Target, the serine/threonine-protein kinase RsbW from Actinomycetes: MSQIAGEPGSKDFVEVRLPAAGAYLSVLRTATAGLAARLDFTLDEIEDLRIAVDEACAILLQQAVPGSVLSCVFRLVGDSLWVTVSAPTTDGRAPERDTFAWTVLSALAGEVDSTVAEDKAVSISLHKKRGAGPGLS

Starting design, an 87-residue minibinder: SNEEKLIQSLVDLYRKIEREARARYPIITKQDIRDVVNENEDEFLSIVKTYAPDMSDKEVEQLKEDFIQFIADVFILEQEGNLQQNQ

A model of the two together, with the target as the first chain:
């Protein structure tokens, strides 16, 4: 059982549920690009967010229960897109934050966090604000 | 910060590596990613020298391996799912 902790309670949201398998990542890429474009993100910002979503999903899929469902919730709030990916996991272990992958996630998104539910579902939450790139301006 | 610039420059290089690998290989392996990264090693090293000049040779080698693994993880997961469905 996952909760979207720390995200705004927005009525403007999309939830995508997919088998927890790498074959379905392209669906999330399409959704990410379309929703970011709706918020007028630049092509570079859309690509950064796509990479972040890809990597967040890759982290979760390494520990996801085989045959389970990956859930991705997109919330549109003002100039911001909040993305929470979640999957049931076998061990309920939070993603390691001292890795290259986590460093890249943090640089590409404005805020990155993870939570572990009592039922061992793990969530990674990403936040990207239009025009507010996290590093190089 | 130099760390932010290092990571953003590596992400820019990642986009280039991804584009080159997809153009060259219908099925992408970790070794294929390593080969394309090695063809771009001068750019990788220039980024590191610019933004992390105090990094030891061993640390640079580890960063390169982490970078290769970072790129490869998504391709491998996506392609393993597709191959299983095609069996």

The site was largely helical, with a hydrophobic patch (target F100, V104, A107 and L108) beside a charged stretch (target D44, E47, D48, R50, D54 and E55) that surrounded I51. The binder covered both with helices 1 and 3, and also reached target R29. Every structure and binding outcome here was computed, and nothing was measured. Each mutant was compared with the reference, the best design up to that point.

## Mutant 1: positions 15 and 70

With R to A at position 15 and F to Y at position 70, the binder was predicted to bind far worse. Binder R15 had formed a salt bridge with target D48, and F70 had nestled against the hydrophobic patch. The mutant could not be placed reliably, so the missing charge and a buried hydroxyl were only suspects.

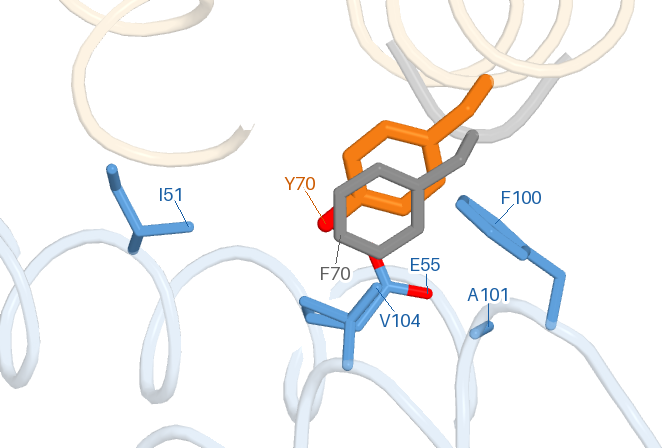
F to Y at position 70, with the old side chain gray, the new one orange, and target I51, E55, F100 and V104 blue. Only one of the repeated predictions is pictured each time, with dashes for its possible hydrogen bonds; a bond that most other predictions lack is treated as absent in the text.

## Mutant 2: positions 70 and 74

For F to W at position 70 and V to Y at position 74, much weaker binding was computed. No dependable complex emerged. Both original side chains already lay against the target, V74 on target D54, so enlarging them may have crowded the interface.

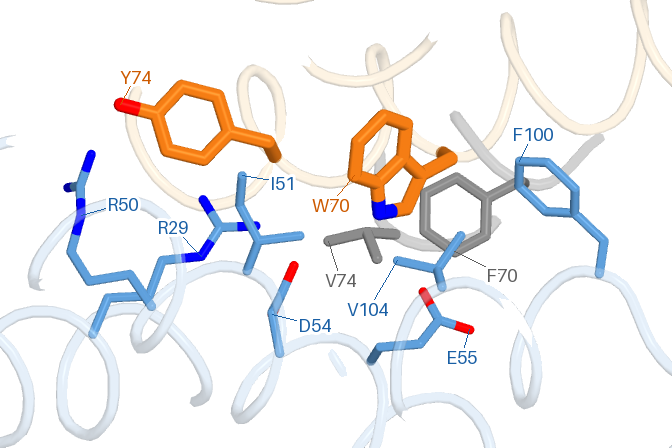
F to W at position 70 and V to Y at position 74, with target I51, D54 and F100.

## Mutant 3: positions 70 and 77

The mutant with F to N at position 70 and L to F at position 77 was predicted to be severely impaired. Its placement was uncertain. Polar asparagine probably suited the hydrophobic patch poorly, and phenylalanine may have been too bulky where L77 had met target A58.

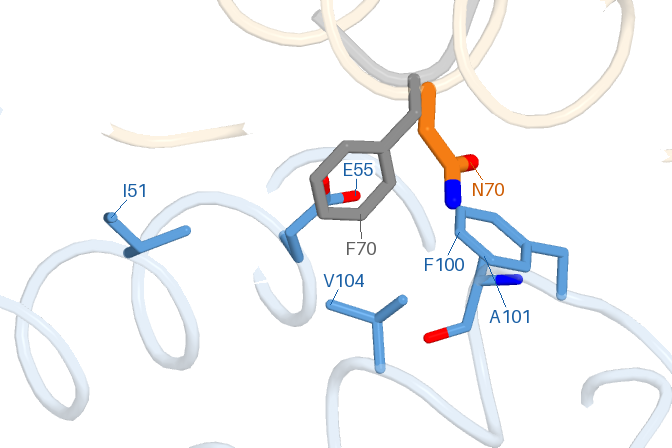
F to N at position 70, with target I51, F100 and V104.

## Mutant 4: positions 4 and 15

Modeling suggested that, upon E to L at position 4 and R to K at position 15, the binder gained affinity. Binder L4 reached target A107, whereas glutamate had lacked a steady partner. K15 gave up a hydrogen bond to the target D44 backbone but paired with E47 as well as D48, and lay against I51. Binder Q85 lost its hydrogen bond to target Y24. Either mutation could explain the gain, and both entered the reference.

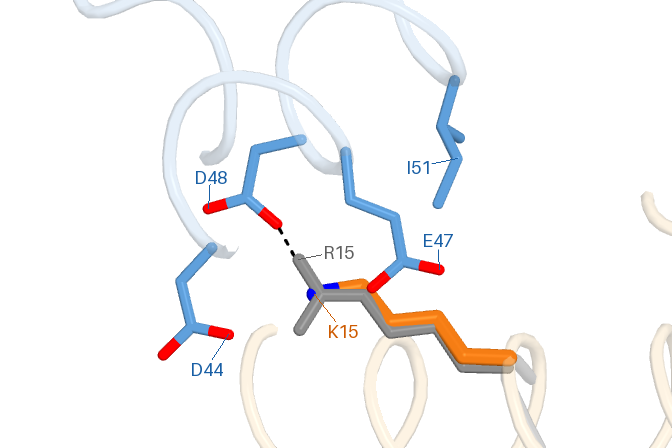
R to K at position 15, with target D44, E47, D48 and I51.

## Mutant 5: positions 15 and 19

Predicted affinity for K to A at position 15 with R to S at position 19 declined from the reference. Alanine still touched target E47 but lost the salt bridges to E47 and D48. Binder R19 had only grazed the target, making the missing lysine the likelier cause.

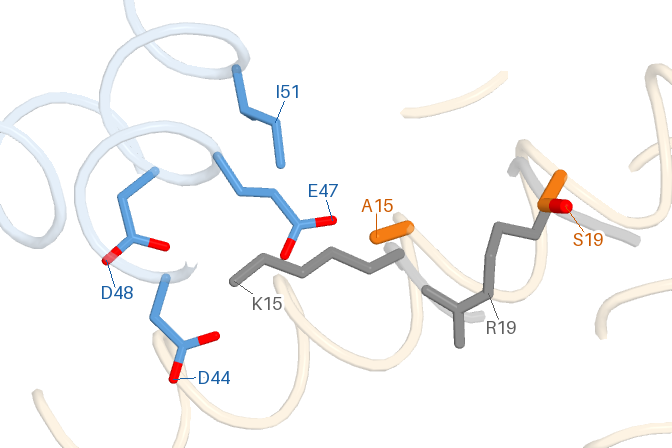
K to A at position 15 and R to S at position 19, with target E47 and D48.

## Mutant 6: positions 4 and 66

With L to M at position 4 and D to I at position 66, the binder was expected to bind far worse. M4 left target A107 and merely brushed P134, while I66 stayed on target F100, now joined by binder I7. Lost packing may have contributed, but these shifts hardly explained so large a drop.

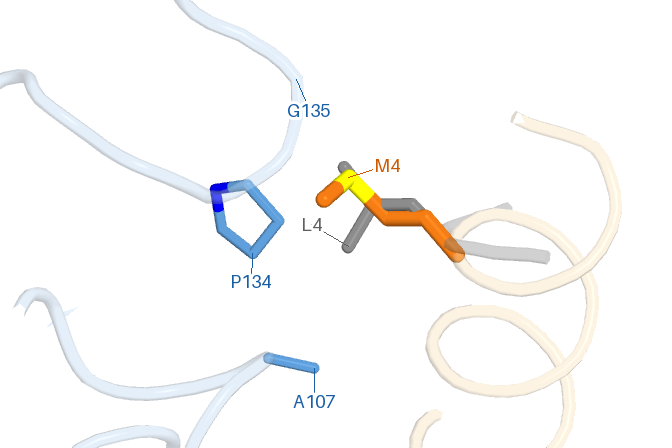
L to M at position 4, with target A107 and P134.

## Mutant 7: positions 15 and 67

For K to R at position 15 and F to M at position 67, computed binding was weaker. Arginine formed salt bridges with target D44 and D48 instead of E47 and D48, and left I51. Binder position 67 stayed marginal to target F100, although methionine might have disturbed the binder's own packing.

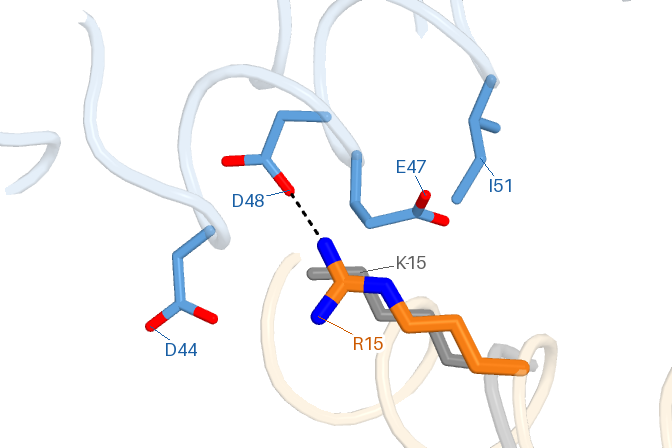
K to R at position 15, with target D44, E47, D48 and I51.

## Mutant 8: positions 8 and 70

Q to L at position 8 with F to L at position 70 was predicted to be beneficial. Binder L8 added contacts with target A107 and P134. L70 let go of target I51 but retained E55, F100, A101 and V104, and binder Y14 gained a hydrogen bond to target E55. Wider hydrophobic coverage, or more room for Y14, may have helped. Both mutations were carried forward.

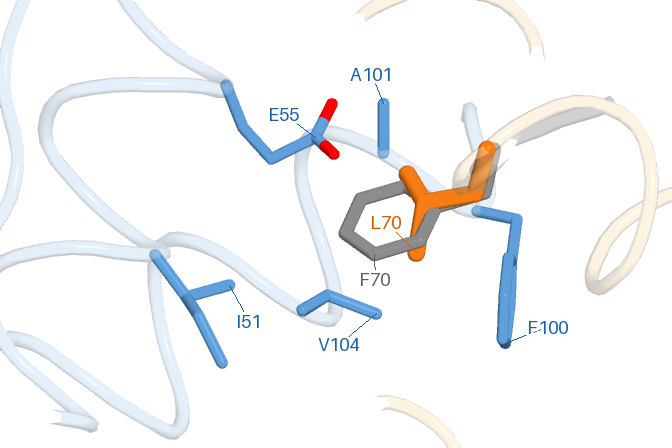
F to L at position 70, with target I51, E55, F100 and V104.

## Mutant 9: positions 77 and 78

Modeling suggested that, upon L to H at position 77 and E to L at position 78, the binder lost much affinity. H77 kept target A58 and L61 but lost G22, and L78 traded a salt bridge with target R29 for contact with L25. Binder L8 also left target A107. A new pairing of binder E18 with target R29 apparently did not compensate.

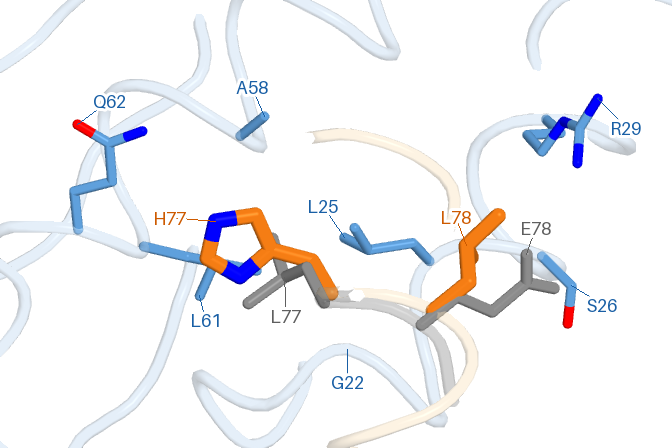
L to H at position 77 and E to L at position 78, with target L25, R29, A58 and L61.

## Mutant 10: positions 73 and 84

Predicted affinity for D to T at position 73 with Q to K at position 84 improved on the reference. The contacts did not explain why: T73 only skimmed target A58 and Q62, and K84 had no steady partner. Both mutations made the binder less negative, which might suit this acidic site, and both were kept.

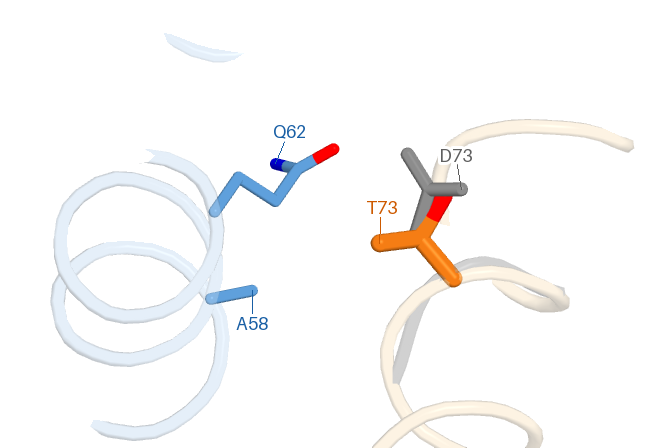
D to T at position 73, with target A58 and Q62.

## Mutant 11: positions 7 and 15

With I to F at position 7 and K to R at position 15, the binder was predicted to bind far worse. F7 held target F100 and T103 but lost V104 and A107. Arginine preserved lysine's contacts and added bonds to target D44, so a poorly fitting ring seemed the likelier problem.

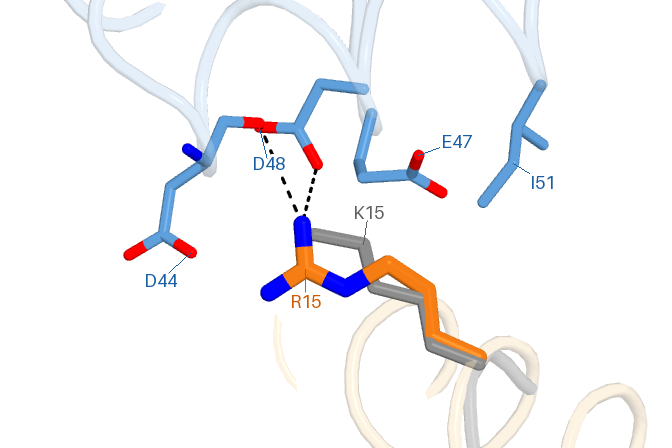
K to R at position 15, with target D44, E47, D48 and I51.

## Mutant 12: positions 4 and 18

For L to E at position 4 and E to D at position 18, weaker binding was computed. Binder E4 lost the contact with target A107, while D18 kept the salt bridge to target R50. This was consistent with a useful leucine at position 4, without isolating it.

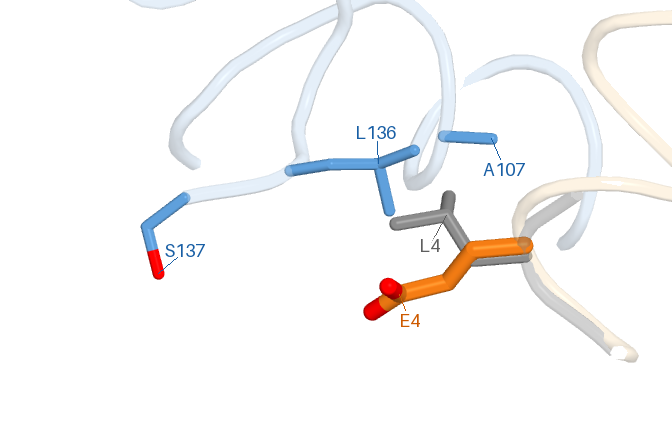
L to E at position 4, with target A107, L136 and S137.

## Mutant 13: positions 15 and 78

K to H at position 15 with E to S at position 78 was predicted to be strongly detrimental. Histidine, usually neutral, stayed against target E47 and I51 but lost the salt bridge to D48. Serine held target R29 by a hydrogen bond alone, and binder L8 left target A107. Losing charge pairs on both helices probably mattered.

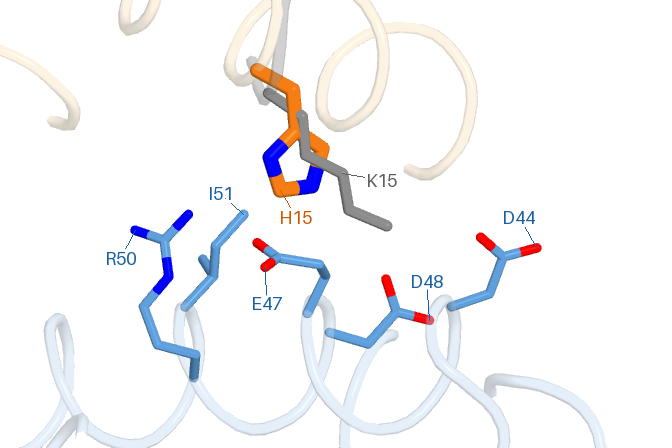
K to H at position 15, with target E47, D48 and I51.

## Mutant 14: positions 4 and 78

Modeling suggested that, upon L to H at position 4 and E to T at position 78, the binder lost affinity. H4 still met target A107, though with a more polar surface. T78 touched target L25 instead of pairing with R29. Either change could have been responsible.

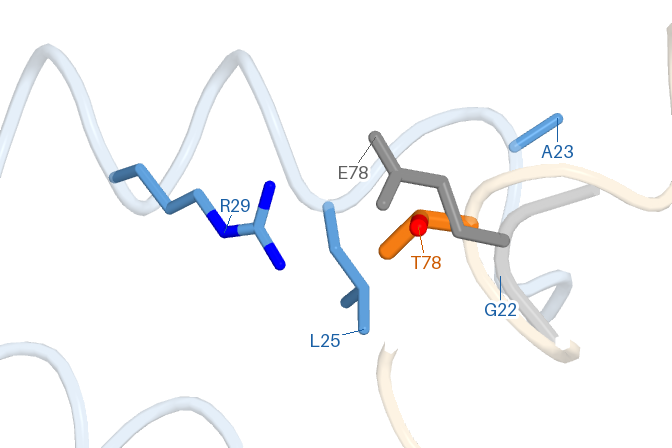
E to T at position 78, with target L25 and R29.

## Mutant 15: positions 7 and 14

Predicted affinity for I to M at position 7 with Y to F at position 14 fell far below the reference. Like phenylalanine earlier, M7 lost target V104 and A107. F14 remained on target I51 but lacked the hydroxyl to bond with E55. Both losses plausibly counted, conservative as the mutations looked.

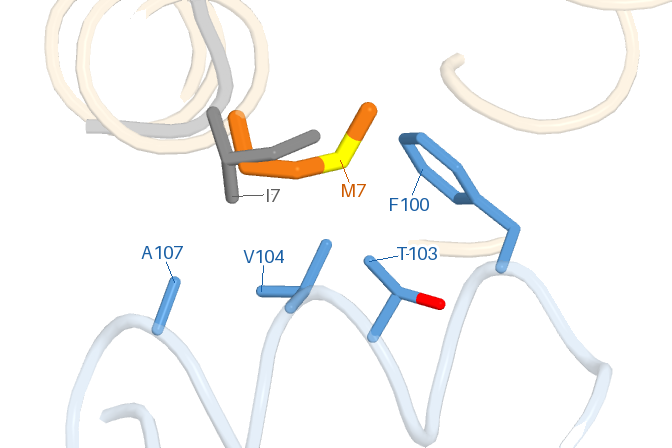
I to M at position 7, with target F100, T103, V104 and A107.

## Mutant 16: positions 18 and 19

With E to Y at position 18 and R to L at position 19, the binder was expected to bind far worse. Y18 exchanged the salt bridge to target R50 for contact with I51 and a hydrogen bond to D54, while L19 scarcely reached target E47. Binder L4 and I7 lost contacts on the hydrophobic patch as V11 and Y14 gained some, suggesting that helix 1 had shifted.

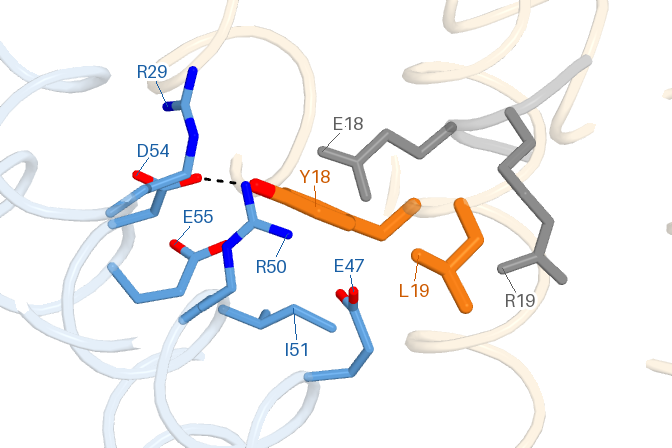
E to Y at position 18 and R to L at position 19, with target E47, R50, I51 and D54.

## Mutant 17: positions 4 and 18

For L to Y at position 4 and E to D at position 18, computed binding was weaker. Y4 kept target A107, but D18 had no steady partner. Aspartate had reached target R50 in mutant 12, so the shorter acid may have made that pairing less dependable.

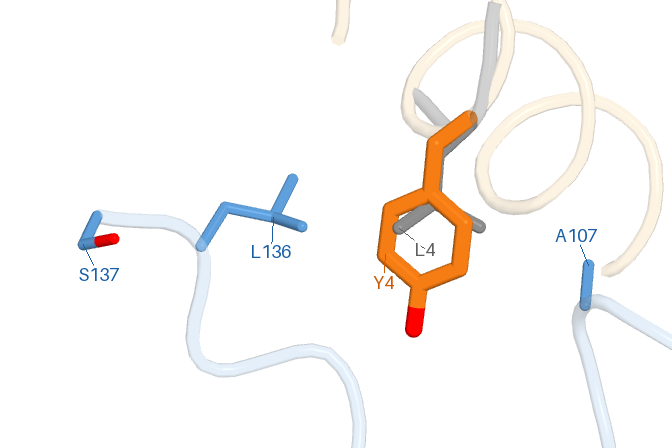
L to Y at position 4, with target A107, L136 and S137.

## Mutant 18: positions 70 and 73

L to F at position 70 with T to D at position 73 was predicted to be detrimental. Phenylalanine touched the same target residues as leucine, but binder Y14 lost its hydrogen bond to target E55, mirroring mutant 8. D73 restored a negative charge near target Q62. Either reversal may have hurt, and neither was kept.

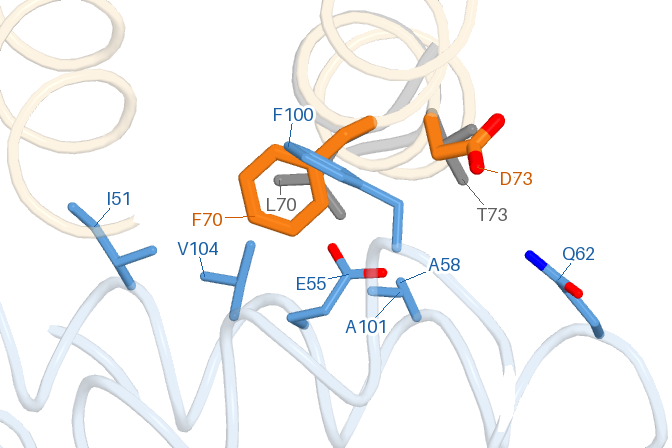
L to F at position 70 and T to D at position 73, with target E55, Q62, F100 and V104.

## The resulting design and the target's preferences

The best design was mutant 10: SNELKLILSLVDLYKKIEREARARYPIITKQDIRDVVNENEDEFLSIVKTYAPDMSDKEVEQLKEDFIQLIATVFILEQEGNLKQNQ

It differed from the start by L4, L8, K15, L70, T73 and K84, and was predicted to bind far better, with a confidently modeled interface.

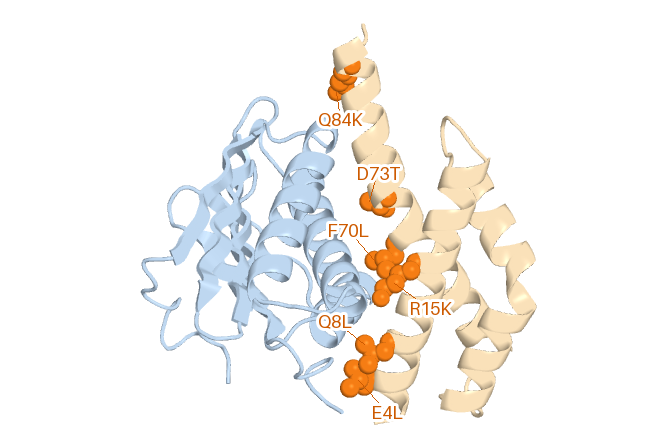
The final complex, with the target pale blue, the binder pale orange and side chains that differ from the start as orange spheres.

Because mutations came in pairs, preferences at single positions remained inferences. On the target's hydrophobic patch, the predictions favored branched aliphatic side chains: binder L4 and L8 on target A107, binder I7 across target F100, T103, V104 and A107, and binder L70 on target F100, A101 and V104. Binder V11 and L63 also touched this patch but were never varied, while V74 and L77 extended the contact to target D54 and A58.

Among the polar contacts, the predictions favored binder K15 facing target D48, binder E18 facing target R50, binder E78 facing target R29, and a tyrosine at binder position 14 bonding to target E55. Less negative charge at the binder's periphery may also have helped.

The predictions disfavored mutants with aromatic or polar residues at binder position 70, phenylalanine or methionine at position 7, or any tested replacement for L4 or the charge-pairing residues. Even similar side chains, such as arginine for K15 or aspartate for E18, accompanied weaker predicted binding.